The surface the binder covered was mostly helical, edged by loops, and mixed small polar side chains with arginines and an exposed tyrosine. It belonged to a Novel toxin 15 domain-containing protein from Bacillales.

The target sequence was: MFSVKSEGREKITKDTGNSKHLDDLPRIKKIDVNFNRNVKHDSEEFARQLKDQEKGMNELTVDEYLKNRKKYLEQGRAIEGNIAQQAAREEAYVKKVNELQREGLTLSQANKQAKEWLDTQAALHNPDQIAGGKAELIGGLGDRRINSSIGSQWRYRIDIVDEQIREITKSMKPEQLKTTYLNVKLTH

The starting 92-residue minibinder was: MKFEVDGIEIELSRDGEGATLKSLNPDRLKIEVDEVPLNDDEYLYVFYLLAENKKGKTFESILALPIKKDWSDEEVAEKAKKRLEEFFKAIE

At the outset, binder Glu32 and Asp34 formed salt bridges with target Arg145, while binder Leu44, Val46, Tyr48, Ile62 and Pro66 lay along the target's helical stretch from Arg145 to Tyr156. Every structure was computed, and every effect came from scoring a predicted interface, with nothing measured. Each variant was compared with its parent, the best design up to that point.

Per the model, Phe47Gly probably enhanced recognition of the target. The phenylalanine, in a binder loop, had no stable partner, whereas glycine grazed target Ser148 and Ser152, and binder Asp34 gained a salt bridge to target Lys40. Removing the ring may have let the binder settle closer. The mutation was kept.

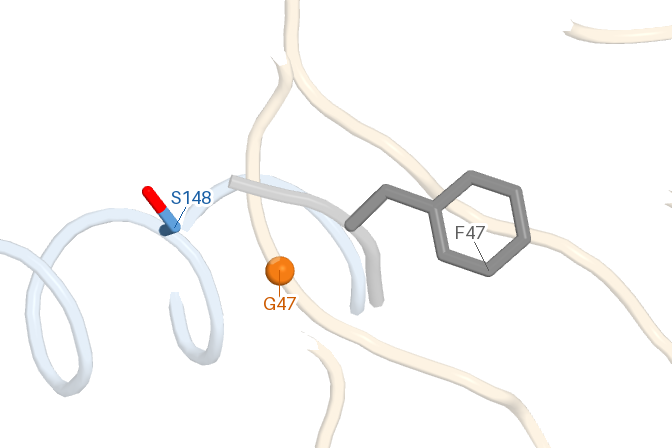
Phe47Gly near target Ser148, with the old binder overlaid on the new pose, the old side chain gray, the new residue orange and the target blue. Only one of the repeated predictions is pictured each time, with dashes for its possible hydrogen bonds; the text follows the consensus of the predictions, so the two can differ.

Scoring Tyr48Lys suggested much poorer binding. The tyrosine had rested against target Arg144 and Ser148, and with lysine the binder could not be placed reliably. A positive charge beside arginines was plausibly a poor substitute for a ring, and Tyr48 stayed.

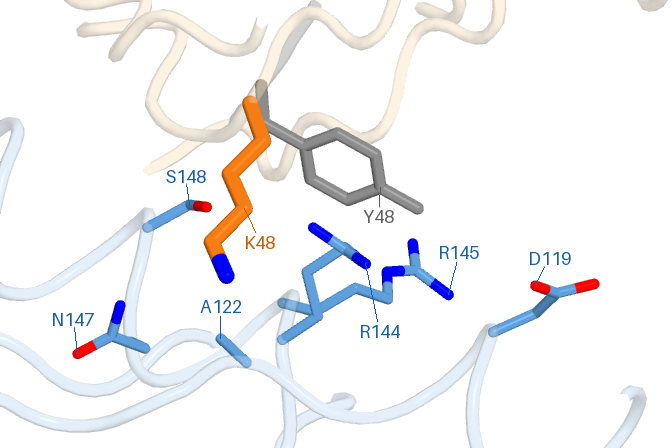
Tyr48Lys overlaid on the parent's pose, near target Arg144, Arg145 and Ser148.

All told, the variant with Gly18Asn and Ile62Phe was predicted to bind more strongly, and it became the parent. Binder position 18 made no lasting contact before or after. Strand position 62 kept target Gly151 but exchanged Ser152 and Arg155 for Arg77 and Ser148. That made it the likelier contributor, though neither mutation was tested alone.

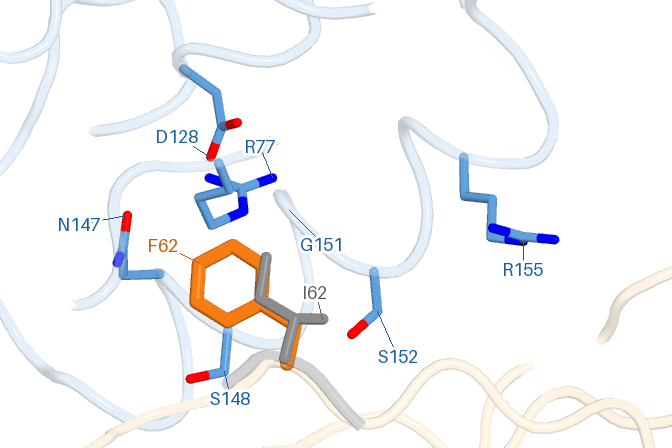
Ile62Phe among target Arg77, Ser148, Gly151, Ser152 and Arg155.

In the model, Phe62Met probably improved recognition, and it was carried forward. Methionine held on to target Ser148 and Gly151 and let go of Arg77, while binder Asn18 gained a hydrogen bond to target Asn38. A flexible nonpolar chain may have fitted this shallow patch of helix better than a rigid ring.

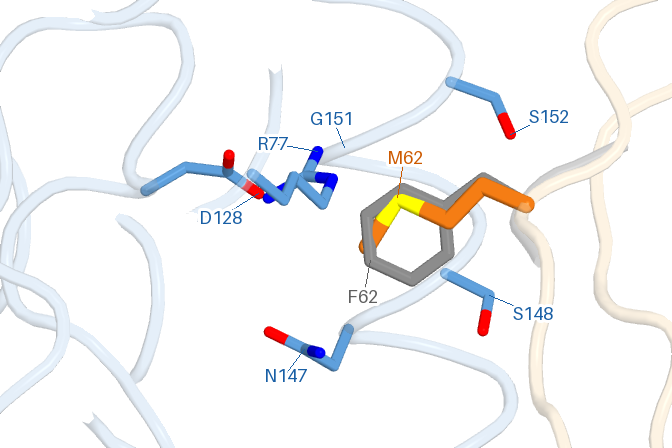
Phe62Met beside target Arg77, Ser148 and Gly151.

Scoring Glu35Val suggested essentially unchanged binding, so the parent was retained. This strand residue bonded to target Asn38 through its backbone, which valine could do equally well. Hydrogen bonds from binder Asn18 and Leu63 disappeared, and binder Arg83 approached the like charge of target Arg155, at no evident net cost.

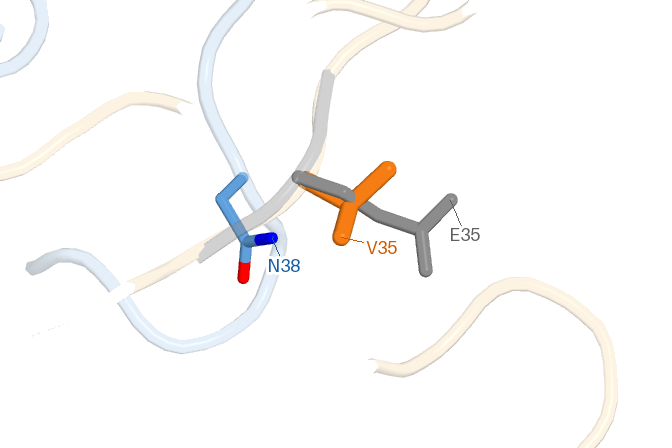
Glu35Val next to target Asn38.

Overall, the Met62Ser variant was expected to bind far more weakly and was set aside. Serine made a hydrogen bond to target Arg155 but gave up the packing against Ser148 and Gly151. The polar contact apparently could not make up for uncovering the helix.

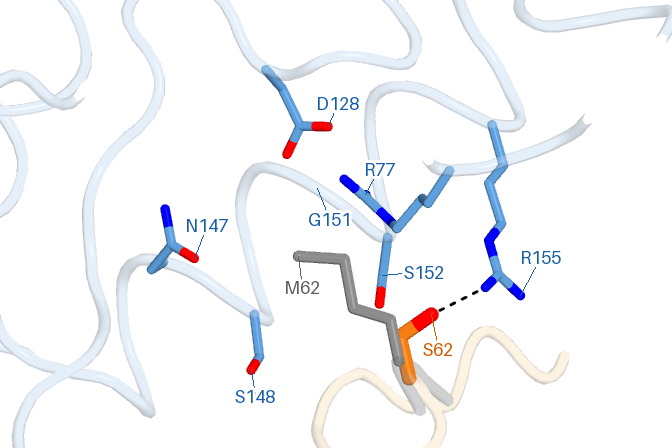
Met62Ser with target Ser148, Gly151 and Arg155.

According to the model, Pro66Ile probably impaired recognition severely. Proline had sat against target Tyr156, whereas isoleucine met target Gln86, Arg89 and Glu90 in a different pose. Those contacts reflected a relocated binder, suggesting that proline had helped maintain the original fit. Pro66 remained.

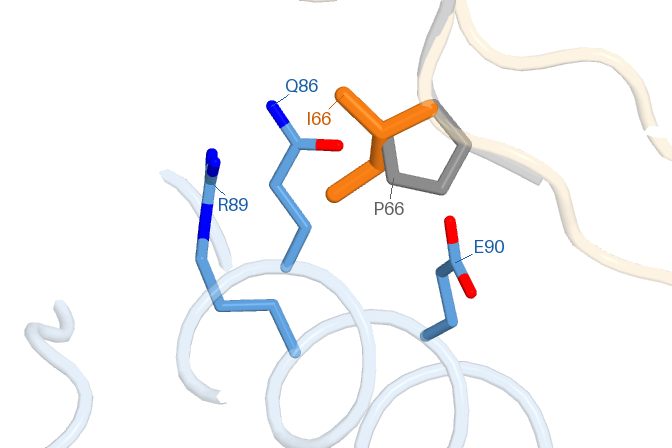
Pro66Ile by target Gln86, Arg89 and Glu90, with the old binder overlaid on the new pose.

Scoring Lys30Glu with Met62Tyr suggested far poorer binding, and neither was kept. Reversing the charge at binder position 30 removed a salt bridge to target Asp119. Tyrosine still covered target Ser148 and Gly151 and added hydrogen bonds to Arg77 and Asp128. The lost bridge, the bulkier polar ring or both could have been responsible.

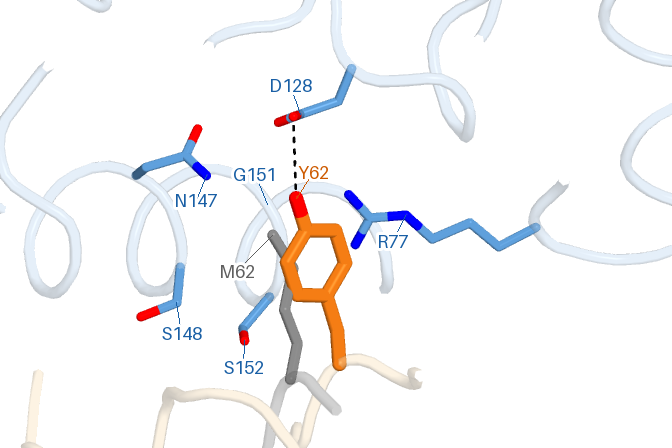
Met62Tyr among target Arg77, Asp128, Ser148 and Gly151.

On balance, the Tyr48Trp variant was predicted to bind much more weakly and was dropped. Where tyrosine had leaned on target Arg144 and Ser148, tryptophan yielded no trustworthy arrangement of the complex. Taken with the lysine result, this implied that the site favored tyrosine's particular size and shape.

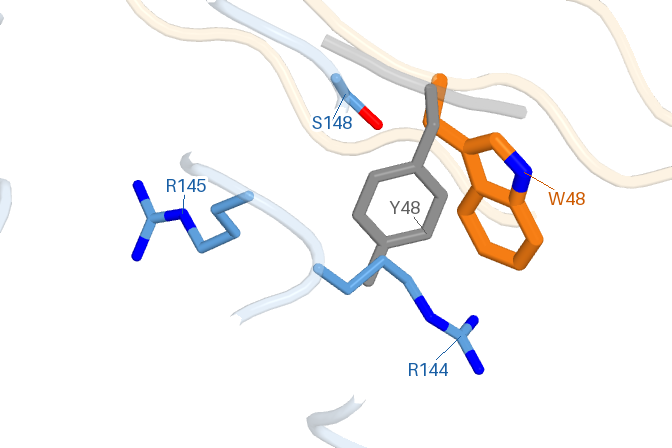
Tyr48Trp near target Arg144, Arg145 and Ser148.

Per the model, Val46Ala with Glu60Ile probably weakened recognition greatly, so the parent stood. Alanine kept target Ser149 but lost valine's packing against Ser152, and isoleucine only brushed target Arg144, where glutamate had formed a salt bridge. Either loss could have mattered, and new backbone hydrogen bonds elsewhere evidently did not compensate.

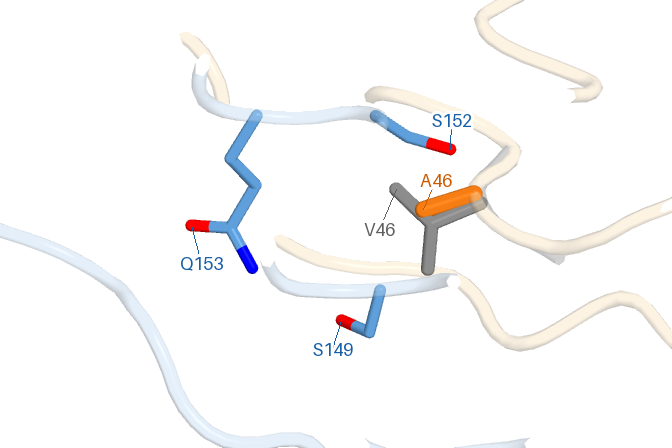
Val46Ala beside target Ser149, Ser152 and Gln153.

Scoring Leu63Ser pointed to much poorer binding, and leucine was retained. Its backbone had made a hydrogen bond to target Ser152, whereas serine had no persistent contact. Since serine offers the same backbone groups, the leucine side chain may have been holding this binder strand in position.

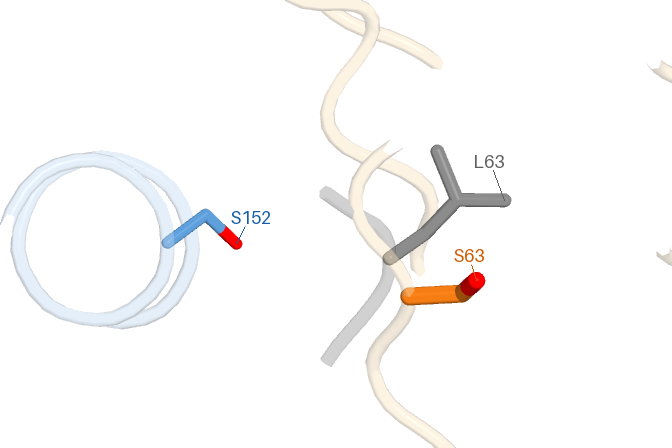
Leu63Ser next to target Ser152.

All told, the variant with Lys30Arg and Pro37Leu was modelled as binding more strongly, and both were carried forward. Arginine preserved the salt bridge to target Asp119. Proline had contacted target Asn36, but leucine lay against Ser152 and Gln153 in a shifted pose, where binder Asp34 gained a backbone hydrogen bond to target Lys40. Replacing proline may have relaxed the strand, though the two contributions were not separated.

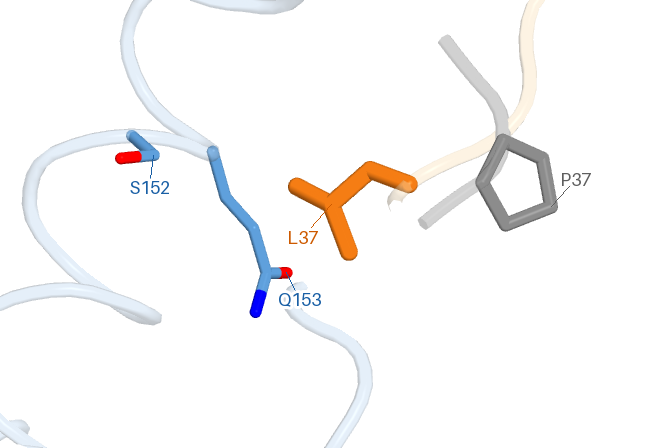
Pro37Leu by target Ser152 and Gln153, with the old binder overlaid on the new pose.

In the model, Leu44Met probably harmed recognition badly, and it was discarded. Methionine still touched target Arg155 and Tyr156 but lost Ser152. Salt bridges from binder Asp34 to target Lys40 and from binder Glu42 to target Arg155 also vanished. Leucine's branched shape may have seated this strand more precisely.

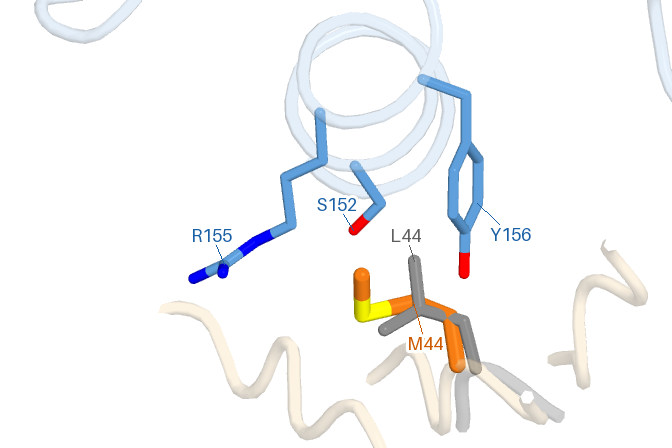
Leu44Met against target Ser152, Arg155 and Tyr156.

Scoring Leu44Met together with Lys57Leu suggested far weaker binding than the parent's, and neither was adopted. Methionine again lost target Ser152. Binder Lys57 had lain along target Gln86 and paired with Glu90, while leucine merely skimmed Gln86. Because Leu44Met alone was already so costly, the effect of Lys57Leu remained uncertain.

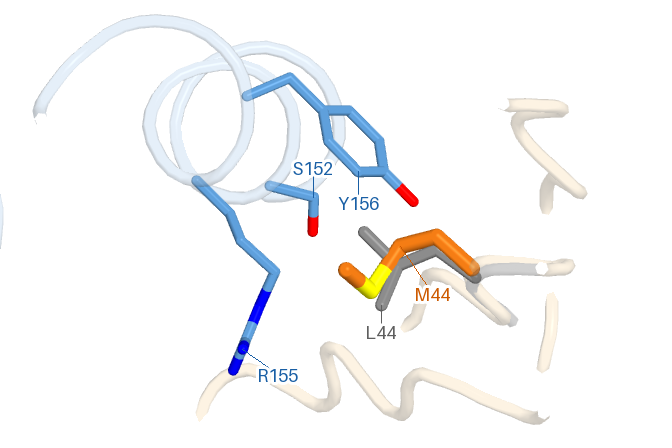
Leu44Met in the double variant, with target Ser152, Arg155 and Tyr156.

Overall, the variant with Met62Leu and Pro66Ile was expected to bind far more weakly and was not kept. The binder took a different pose, with position 62 leaving target Ser148, Gly151 and Ser152 for Val94, and position 66 leaving target Arg155 for Gln86, Arg89 and Glu90. This echoed Pro66Ile alone, so it said little about leucine at 62.

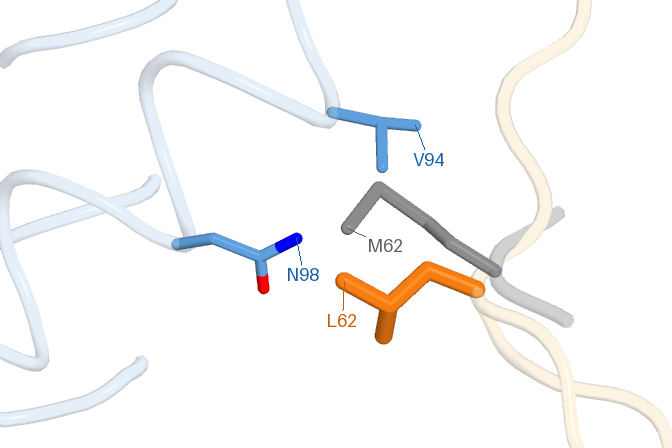
Met62Leu near target Val94 and Asn98, with the old binder overlaid on the new pose.

Per the model, Glu35Val on this parent probably impaired recognition sharply, and glutamate stayed. It now made hydrogen bonds to target Asn38 and Ser149, whereas valine offered only a backbone bond to Asn38. The pose moved, and binder Arg30 lost target Asp119. A previously neutral mutation had become costly, presumably because the glutamate side chain had since acquired a role.

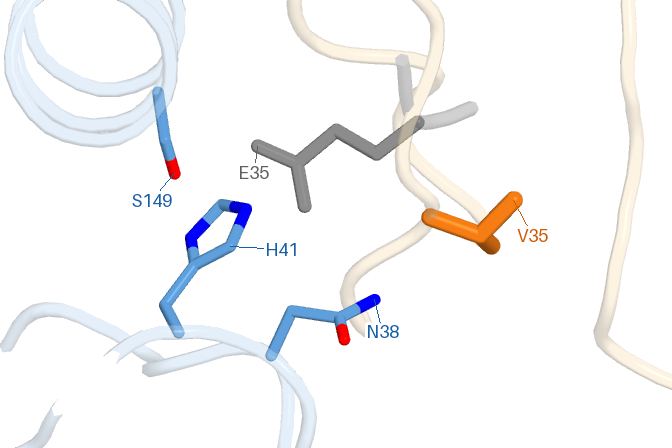
Glu35Val with target Asn38, His41 and Ser149.

Scoring Val46Leu suggested much poorer binding, leaving the parent in place. Valine had fitted against target Ser148 and Ser152, and leucine gave no dependable placement of the binder. There were thus no new contacts to interpret, but the longer side chain may have crowded the helix.

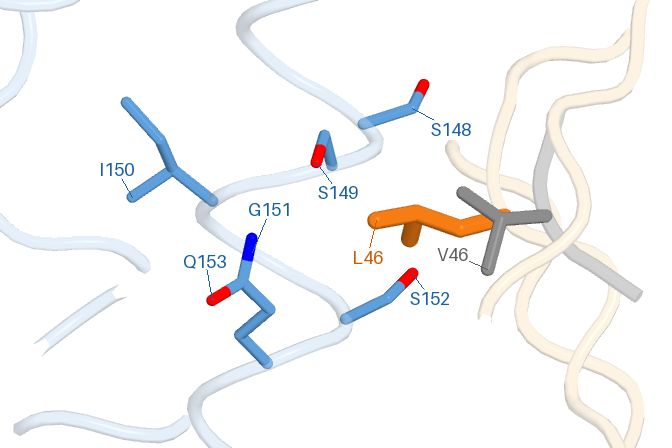
Val46Leu overlaid on the parent's pose, along target Ser148 to Gln153.

The best design overall therefore carried Gly18Asn, Lys30Arg, Pro37Leu, Phe47Gly and Ile62Met. It was predicted to bind far better than the starting design, with a confidently modelled interface.

Its sequence was: MKFEVDGIEIELSRDGENATLKSLNPDRLRIEVDEVLLNDDEYLYVGYLLAENKKGKTFESMLALPIKKDWSDEEVAEKAKKRLEEFFKAIE

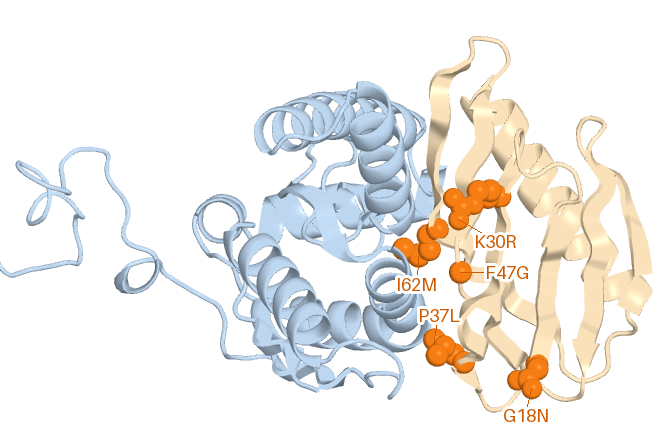
The whole final complex, with the target pale blue, the binder pale orange and the side chains that differ from the start as orange spheres.

The predictions favored a close fit over the target's small helical residues Ser148, Gly151 and Ser152. On the binder, that meant glycine at 47, compact valine at 46, flexible nonpolar methionine at 62 and branched leucine at 44, which also reached target Arg155 and Tyr156. Leu37 joined this patch, though it was only tested alongside Arg30. Binder Tyr48 was preferred against target Arg144, and binder Leu63 and Pro66 seemed to support the pose.

Around that center, the favored design matched the target's charges and hydrogen bonding groups. Binder Glu32, Asp34, Glu42 and Glu60 faced the target's Lys40, Arg89, Arg144, Arg145 and Arg155. Binder Arg30 and Lys57 paired with target Asp119 and Glu90, and binder Glu35 bonded to target Asn38 and Ser149. The predictions argued against extra bulk at binder positions 46 and 47, lysine or tryptophan at 48, serine at 62 or 63, methionine at 44, isoleucine at 66, and valine at 35 once the glutamate there was engaged.